A tryptophan, the only one in its chain, marked one side of the site we were looking at. It belonged to a NifU C-terminal domain-containing protein of the NIF FeS cluster assembly system, from unclassified Enterobacteriaceae, and our binder was a nanobody. Every structure and binding outcome here came from a prediction model, and none from an experiment.

The target sequence, possibly a single domain of the protein, was: MNKKIEQNNNIQKLETQIRSYIINIINPILLKHGGSLQLKTVTIEKVALVKFVGGCQGCAMSQHTLNNWIVKELLNNFTELTNVQDITIHDINHFTYYK

The starting nanobody was: QVQLVESGGGLVQAGGSLRLSCTASGYSVRIRTSAWYRQAPGKERELVAAILSRGRLYYADSVKGRFTISRDNTKNTVSLQMDSLKPEDTAVYYCNALIRDSETGESELFWGQGTQVTVSS

This is the structural model for those sequences.
Amino acid sequence: MNKKIEQNNNIQKLETQIRSYIINIINPILLKHGGSLQLKTVTIEKVALVKFVGGCQGCAMSQHTLNNWIVKELLNNFTELTNVQDITIHDINHFTYYK
Amino acid sequence: QVQLVESGGGLVQAGGSLRLSCTASGYSVRIRTSAWYRQAPGKERELVAAILSRGRLYYADSVKGRFTISRDNTKNTVSLQMDSLKPEDTAVYYCNALIRDSETGESELFWGQGTQVTVSS
Repeated sequence: MNKKIEQNNNIQKLETQIRSYIINIINPILLKHGGSLQLKTVTIEKVALVKFVGGCQGCAMSQHTLNNWIVKELLNNFTELTNVQDITIHDINHFTYYK
Repeated sequence: QVQLVESGGGLVQAGGSLRLSCTASGYSVRIRTSAWYRQAPGKERELVAAILSRGRLYYADSVKGRFTISRDNTKNTVSLQMDSLKPEDTAVYYCNALIRDSETGESELFWGQGTQVTVSS
């Protein structure tokens, strides 16, 4: 009996659905601001590791505010996630956990 | 088995209106983030409008002010009201929705089969 394989399959399914959501919904919206979101992986603890690529060109809101809004959308849409971690390296002292 | 069922397409004269509907079927399911796409012959599919899970709205510039997306959570339906239609709006329109199963807590993105909208001059 292989519980680890079954957990990995569940994580892969969740990861696939998050990638589809990002590609179909989030990134077309972010393109207006010159940016995109990448899902790097979903950990076994169900933390989504994401990277924000590009910038917020011509935006009235800060990049931080936009990123926070997107993290909240991910958590609200994918309730299996325990957290979303922004791994975009802007400043090593400020890994951001949104929950 | 979860499905998205689209309706409301058809032929209309320029300046007219149509209302598209997309309903999630299934026990214990709930529509979350939802969107309408369209694809005209020979063109790439484009995002037309979206209503996000927390209610924020998106519209493509080409339809802003003419189209209105809405969601009825009691009927598990997302709708696209299309007013002041132009021949350039002619396309197959696809519903795309994230659907959550309240029994399992899992979310999955589904596509409808598409409905033709044709706007004549």

Numbering ran sequentially along each chain, with no antibody scheme. The tryptophan was the target's Trp69, on a mostly helical surface. The nanobody's CDR2 lay against it, CDR1 reached the target's Tyr21 and Asn77, and CDR3 extended toward its Gln17 and Phe78. Each variant was built on the current lead and compared with it, beginning with this starting design.

## Variant 1: positions 54 and 109

We began with glycine in place of Arg54 and valine in place of Leu109. The arginine had rested against the target's Lys72, Glu73 and Asn76, the leucine against its Ser20 and Asn24. Owing to this pair, the predicted complex weakened. Both backbone hydrogen bonds survived, but glycine lost the side-chain contacts and valine traded the target's Asn24 for Tyr21. Either loss could have mattered.

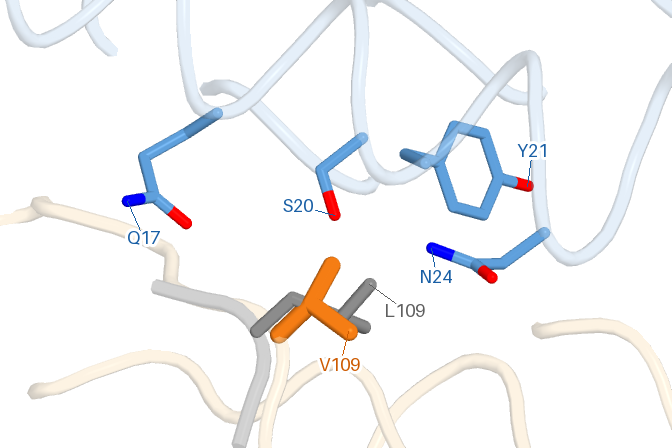
Valine in place of Leu109 is shown near the target's Gln17, Ser20, Tyr21 and Asn24, with the old side chain gray, the new one orange and target residues blue. In every panel, a dashed line is a polar contact in that particular model; the discussion ignores those that don't recur across predictions.

## Variant 2: position 35

Next came methionine in place of Ala35, a CDR1 residue that had grazed the target's Ile25. With this mutation, predicted affinity fell sharply. The model could not place the nanobody reliably, perhaps because there was little room for a longer side chain.

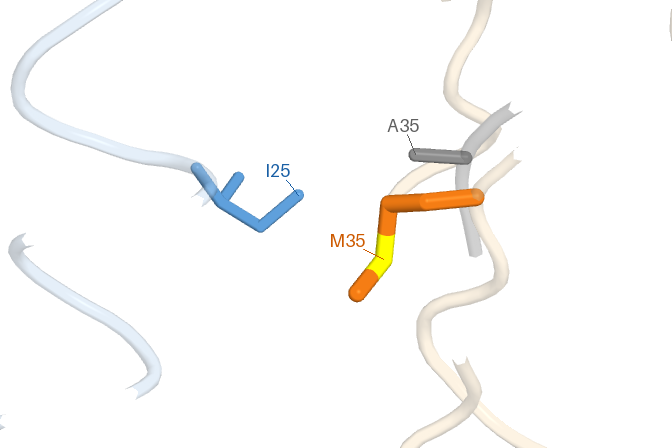
Methionine in place of Ala35 is shown with the target's Ile25.

## Variant 3: positions 54 and 58

This variant had lysine in place of Arg54 and arginine in place of Tyr58. The old residues had covered, respectively, the target's Lys72, Glu73 and Asn76, and its Ile29 and Lys32. The predicted effect was unfavorable for binding. Lysine only brushed the target's Asn76, and arginine kept Ile29 but lost Lys32. Lost packing or repulsion from that target lysine may have contributed.

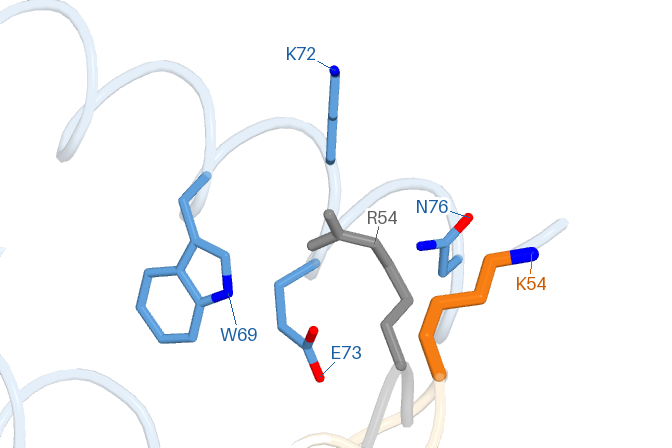
Lysine in place of Arg54 is shown with the target's Trp69, Lys72, Glu73 and Asn76.

## Variant 4: positions 53 and 98

Here we had tyrosine in place of Ser53 and aspartate in place of Leu98. The serine had hydrogen-bonded to the target's Glu73, Asn76 and Asn77, while the leucine leaned on its Asn77 and Phe78. Owing to these mutations, the modelled complex weakened greatly. No reliable arrangement emerged. Crowding a polar niche and putting charge beside an aromatic ring were both plausible causes.

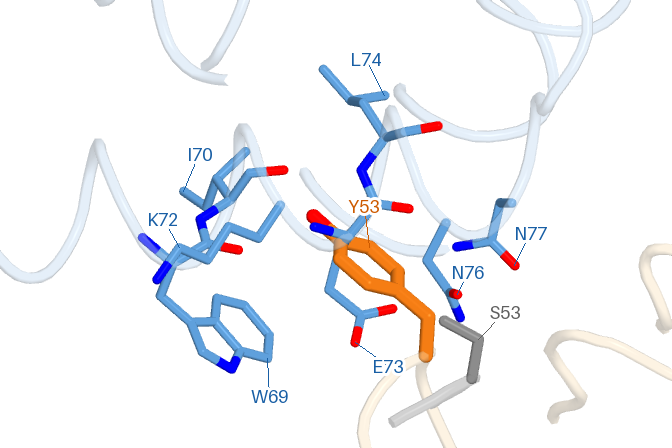
Tyrosine in place of Ser53 is laid onto the earlier design's pose, near the target's Glu73, Asn76 and Asn77.

## Variant 5: position 52

Then came tyrosine in place of Leu52, which had nestled among the target's Ile29, Trp69 and Glu73. Where this mutation was made, predicted affinity was preserved. Tyrosine kept those neighbors and reached the target's Ile25, hydrogen-bonding to its backbone, while the binder's Thr33 lost touch with that residue. The exchange apparently evened out, and the lead kept leucine.

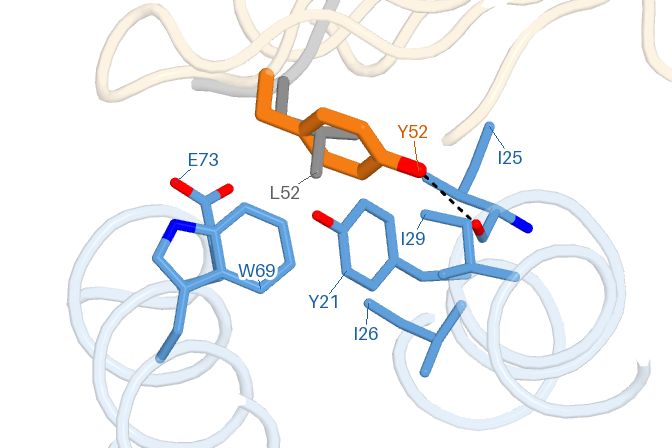
Tyrosine in place of Leu52 is shown among the target's Ile25, Ile29, Trp69 and Glu73.

## Variant 6: positions 58 and 109

This pairing put leucine in place of Tyr58, which had touched the target's Ile29 and Lys32, and glutamine in place of Leu109, which had touched its Ser20 and Asn24. The computed effect on binding was unfavorable. The nanobody's placement was too uncertain to reveal which mutation was responsible.

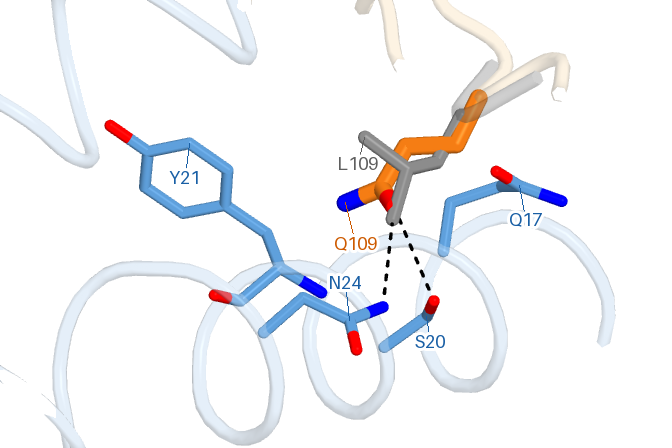
Glutamine in place of Leu109 is shown with the target's Gln17, Ser20, Tyr21 and Asn24.

## Variant 7: positions 59 and 107

Next were tryptophan in place of Tyr59 and glutamine in place of Ser107. The tyrosine had skimmed the target's Lys32, and the serine had bonded to its Asn77 backbone beside Phe78. Owing to the pair, the predicted complex weakened. New backbone hydrogen bonds reached the target's Lys32 and Gln17, but glutamine left Phe78, and the binder's Arg54 let go of the target's Glu73. The losses may have outweighed the gains.

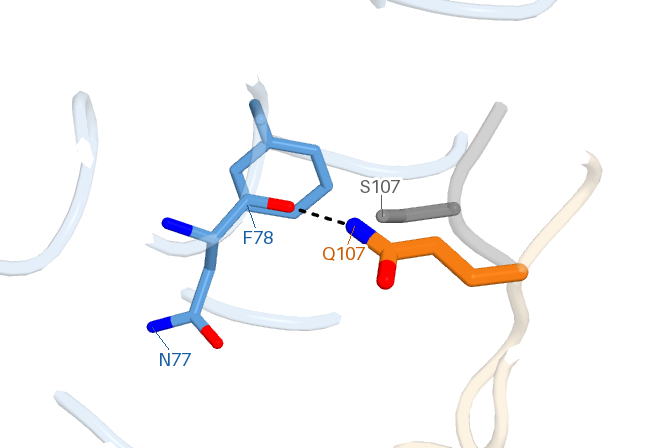
Glutamine in place of Ser107 is shown with the target's Asn77 and Phe78.

## Variant 8: positions 32 and 107

Here we had asparagine in place of Arg32, which had hydrogen-bonded to the target's Asn76, and threonine in place of Ser107, the neighbor of its Asn77 and Phe78. With these mutations, predicted affinity climbed, and both entered the lead. Asparagine kept the bond to the target's Asn76 backbone and settled against Asn77. Threonine retained serine's contacts, its methyl group perhaps suiting the aromatic ring. Neither could be credited alone, and hydrogen bonds were actually lost elsewhere.

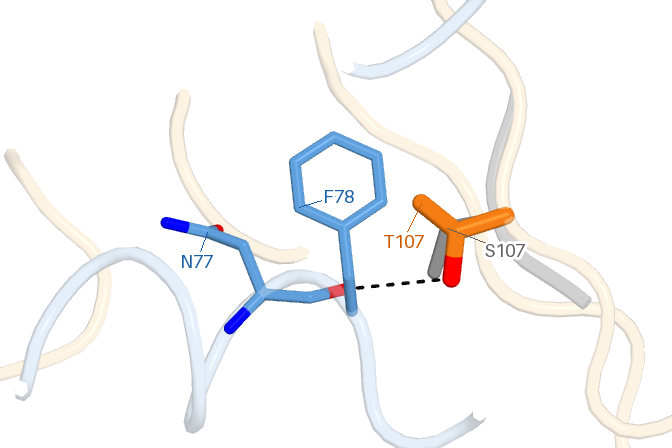
Threonine in place of Ser107 is shown with the target's Asn77 and Phe78.

## Variant 9: positions 54 and 58

This variant combined glycine in place of Arg54, by the target's Lys72, Glu73 and Asn76, with aspartate in place of Tyr58, by its Ile29 and Lys32. The predicted effect was neutral, and the lead stood. Glycine kept only the backbone bond to the target's Glu73, while aspartate still touched Ile29 and formed a salt bridge with Lys32. That bridge, and removing a positive charge near the target's Lys72, may have offset the lost packing.

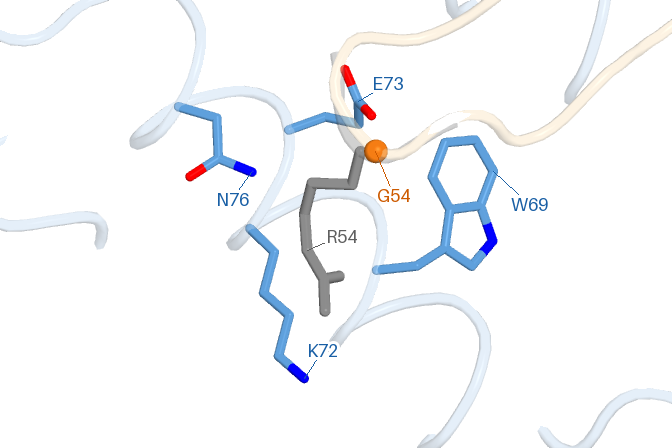
Glycine in place of Arg54 is shown with the target's Trp69, Lys72, Glu73 and Asn76.

## Variant 10: position 106

A charge reversal followed, lysine in place of Glu106, which had formed a salt bridge with the target's Lys13. The modelled complex stayed about as strong as before. Lysine paired with the target's Glu80 instead, so either charge apparently found a partner. The lead kept glutamate.

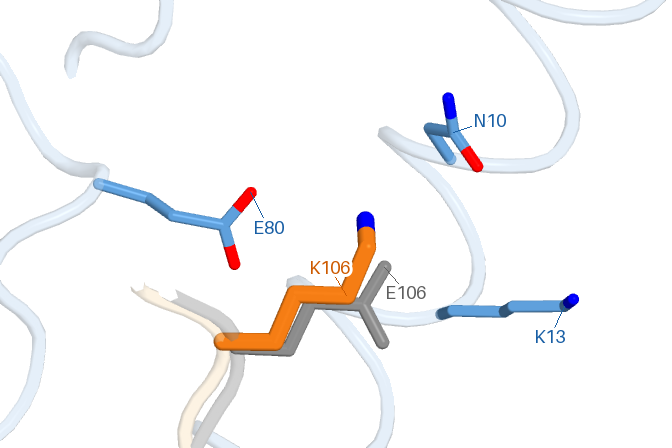
Lysine in place of Glu106 is shown with the target's Asn10, Lys13 and Glu80.

## Variant 11: position 53

Then we had threonine in place of Ser53, whose backbone and side chain had both bonded to the target's Glu73. Where this mutation was made, predicted affinity slipped. Threonine touched the target's Asn76 but lost the side-chain hydrogen bond, and the binder's Asn32 and Arg54 lost their contacts with Asn76. Even a methyl group seemed to crowd this niche.

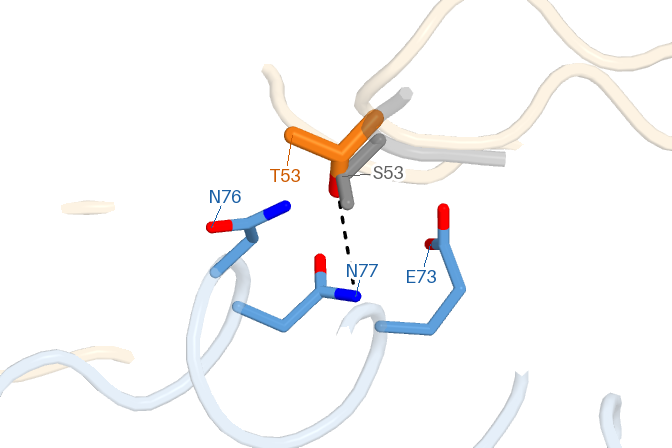
Threonine in place of Ser53 is shown with the target's Glu73, Asn76 and Asn77.

## Variant 12: position 109

Next came tryptophan in place of Leu109, which had lain along the target's Ser20 and Asn24. The computed effect was unfavorable for binding. The ring reached the target's Tyr21 and Ile25 and bonded to its Gln17 backbone, but left Asn24, as valine had. Leucine's shape may simply have fitted this helix better.

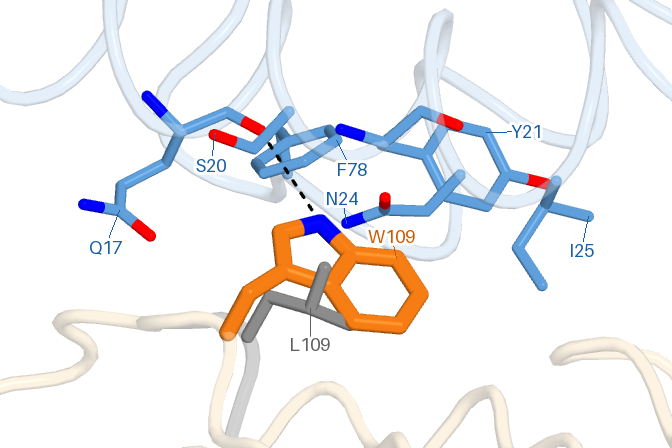
Tryptophan in place of Leu109 is shown near the target's Gln17, Ser20, Tyr21, Asn24 and Ile25.

## Variant 13: position 58

This variant had phenylalanine in place of Tyr58, whose ring had rested on the target's Ile29 and Lys32. Owing to this mutation, the predicted complex strengthened, and the variant became the current lead. The ring kept both contacts, and the binder's Ser53 regained a hydrogen bond to the target's Asn76. Shedding a hydroxyl that had no target partner may have helped.

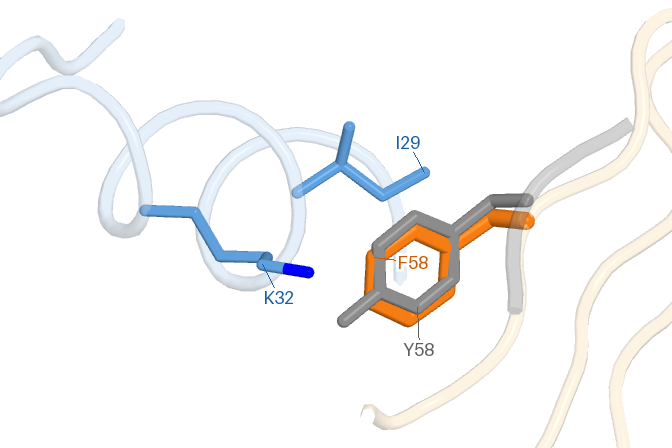
Phenylalanine in place of Tyr58 is shown with the target's Ile29 and Lys32.

## Variant 14: position 108

Then came glutamine in place of Glu108, which had touched the target's Gln17. With this mutation, predicted affinity was preserved, and the lead was unchanged. Glutamine made the same contact, suggesting that the charge mattered little.

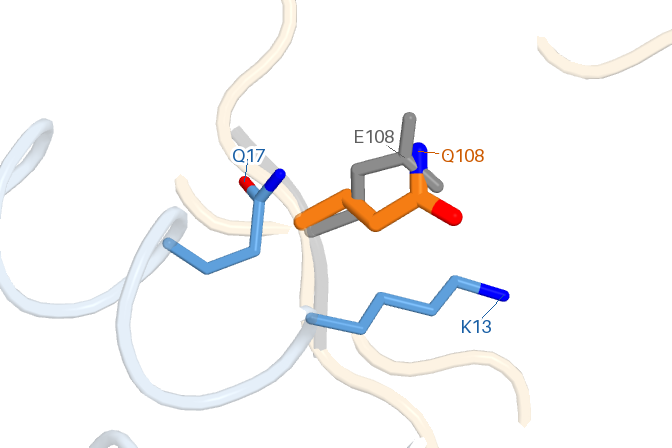
Glutamine in place of Glu108 is shown with the target's Lys13 and Gln17.

## Variant 15: positions 35 and 109

Here we had tyrosine in place of Ala35, just within reach of the target's Ile25, and glutamine in place of Leu109, beside its Ser20 and Asn24. The predicted effect was strongly unfavorable. No dependable binding geometry appeared. Crowding at position 35 would have echoed the methionine result, though glutamine could have contributed too.

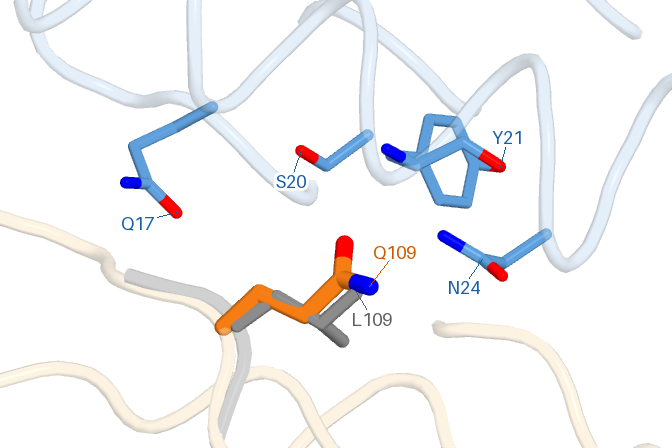
Glutamine in place of Leu109 is laid onto the earlier design's pose, near the target's Gln17, Ser20, Tyr21 and Asn24.

## Variant 16: positions 53 and 96

This pairing put isoleucine in place of Ser53, which had bonded to the target's Glu73 and Asn76, and lysine in place of Asn96, which had brushed its Asn24 and Ile25. Owing to these mutations, the modelled complex weakened severely. Lysine bonded to the target's Asn24, but isoleucine had no hydroxyl to sustain serine's side-chain bonds, and the binder's Leu52 lost the target's Trp69. Bulk at position 53 was again a suspect, though not isolated.

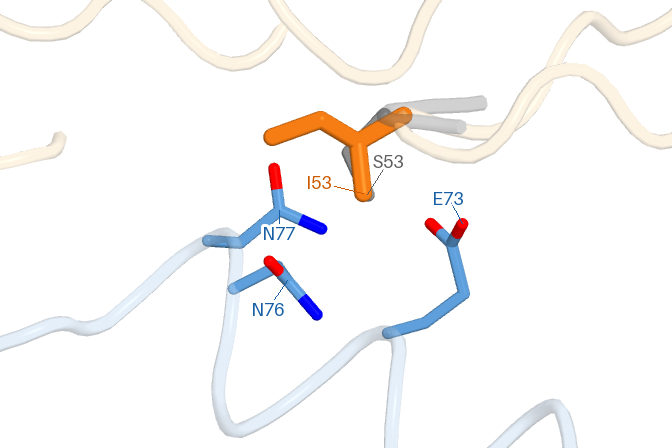
Isoleucine in place of Ser53 is shown with the target's Glu73, Asn76 and Asn77.

## Variant 17: positions 52 and 108

Next were tyrosine in place of Leu52, among the target's Ile29, Trp69 and Glu73, and aspartate in place of Glu108, against its Gln17. Where both were introduced, predicted affinity dropped steeply. Both positions kept their contacts and tyrosine added the target's Ile25, but the binder's Asn32 lost the target's Asn76 and Asn77. Tyrosine alone had been neutral on an earlier lead, and the contacts did not explain so large a fall.

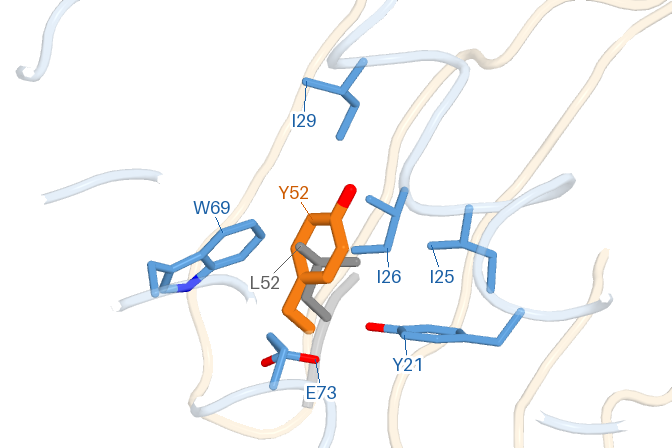
Tyrosine in place of Leu52 is shown among the target's Ile25, Ile29, Trp69 and Glu73.

## Variant 18: positions 33 and 106

This variant had alanine in place of Thr33 and aspartate in place of Glu106. The threonine had touched the target's Tyr21 and Ile25 and bonded to Asn77, and the glutamate had paired with its Lys13. The predicted effect was favorable, and both mutations joined the lead. Alanine kept only the target's Tyr21, and aspartate kept the salt bridge. Meanwhile the binder's Asn96 engaged the target's Asn24 and Ile25, and its Ser53 bonded to the target's Asn77. A smaller residue may have allowed closer seating, but the mutations were not tested separately.

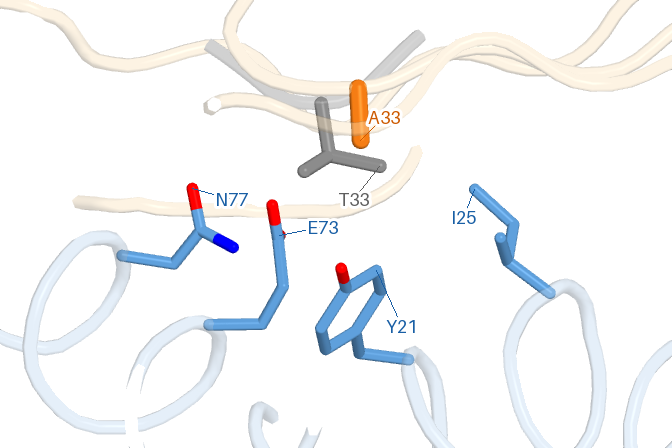
Alanine in place of Thr33 is shown with the target's Tyr21, Ile25, Glu73 and Asn77.

## Variant 19: position 34

Then we had arginine in place of Ser34, which had only skimmed the target's Ile25. Owing to this mutation, the predicted complex weakened greatly. Arginine found no lasting target partner, and the binder's Asn32 and Asn96 lost their hydrogen bonds to the target. The long, charged side chain probably disturbed its neighbors' fit.

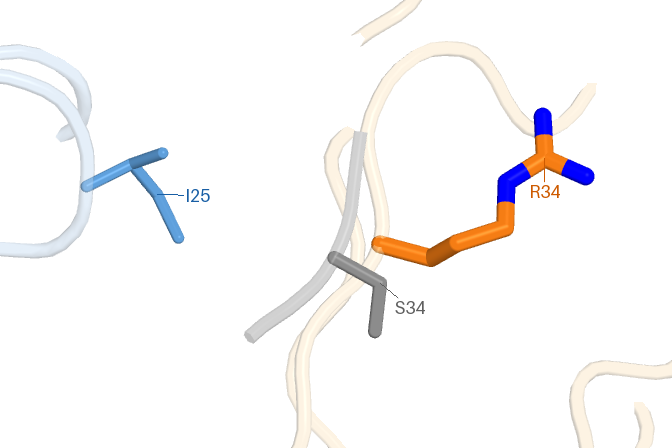
Arginine in place of Ser34 is shown with the target's Ile25.

## What this target wanted

The best design was variant 18, carrying Asn32, Ala33, Phe58, Asp106 and Thr107. It was predicted to bind far better than the starting nanobody, with a confidently modelled interface.

Its sequence was: QVQLVESGGGLVQAGGSLRLSCTASGYSVRINASAWYRQAPGKERELVAAILSRGRLFYADSVKGRFTISRDNTKNTVSLQMDSLKPEDTAVYYCNALIRDSETGDTELFWGQGTQVTVSS

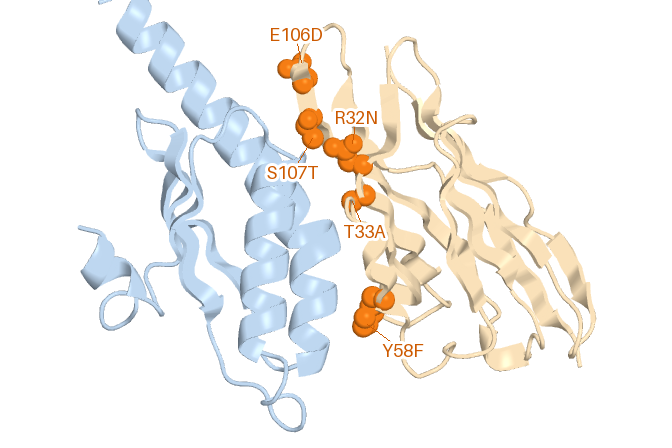
The whole final complex is shown with the target pale blue, the binder pale orange and the side chains that differ from the start as orange spheres.

The predictions favored a small hydroxyl side chain, the binder's Ser53, among the target's Glu73, Asn76 and Asn77. Around it they favored nonpolar packing, with the binder's Leu52 against the target's Trp69 and Ile29, and its Phe58 also on Ile29. In CDR3, Leu98 and Thr107 met the target's Phe78, and Leu109 was the preferred residue along its Asn24.

Polar support came from the binder's Asn32 at the target's Asn77, and from its Tyr37 and Asn96 at the target's Asn24 backbone. The binder's Asp61 and Asp106 paired with the target's Lys32 and Lys13, although position 106 also tolerated a positive charge.

Above all, the predictions favored keeping binder positions 33 to 35 and 53 small. They argued against bulk at 34, 35 and 53, against replacing Leu109, and against assuming that more contacts meant a better fit.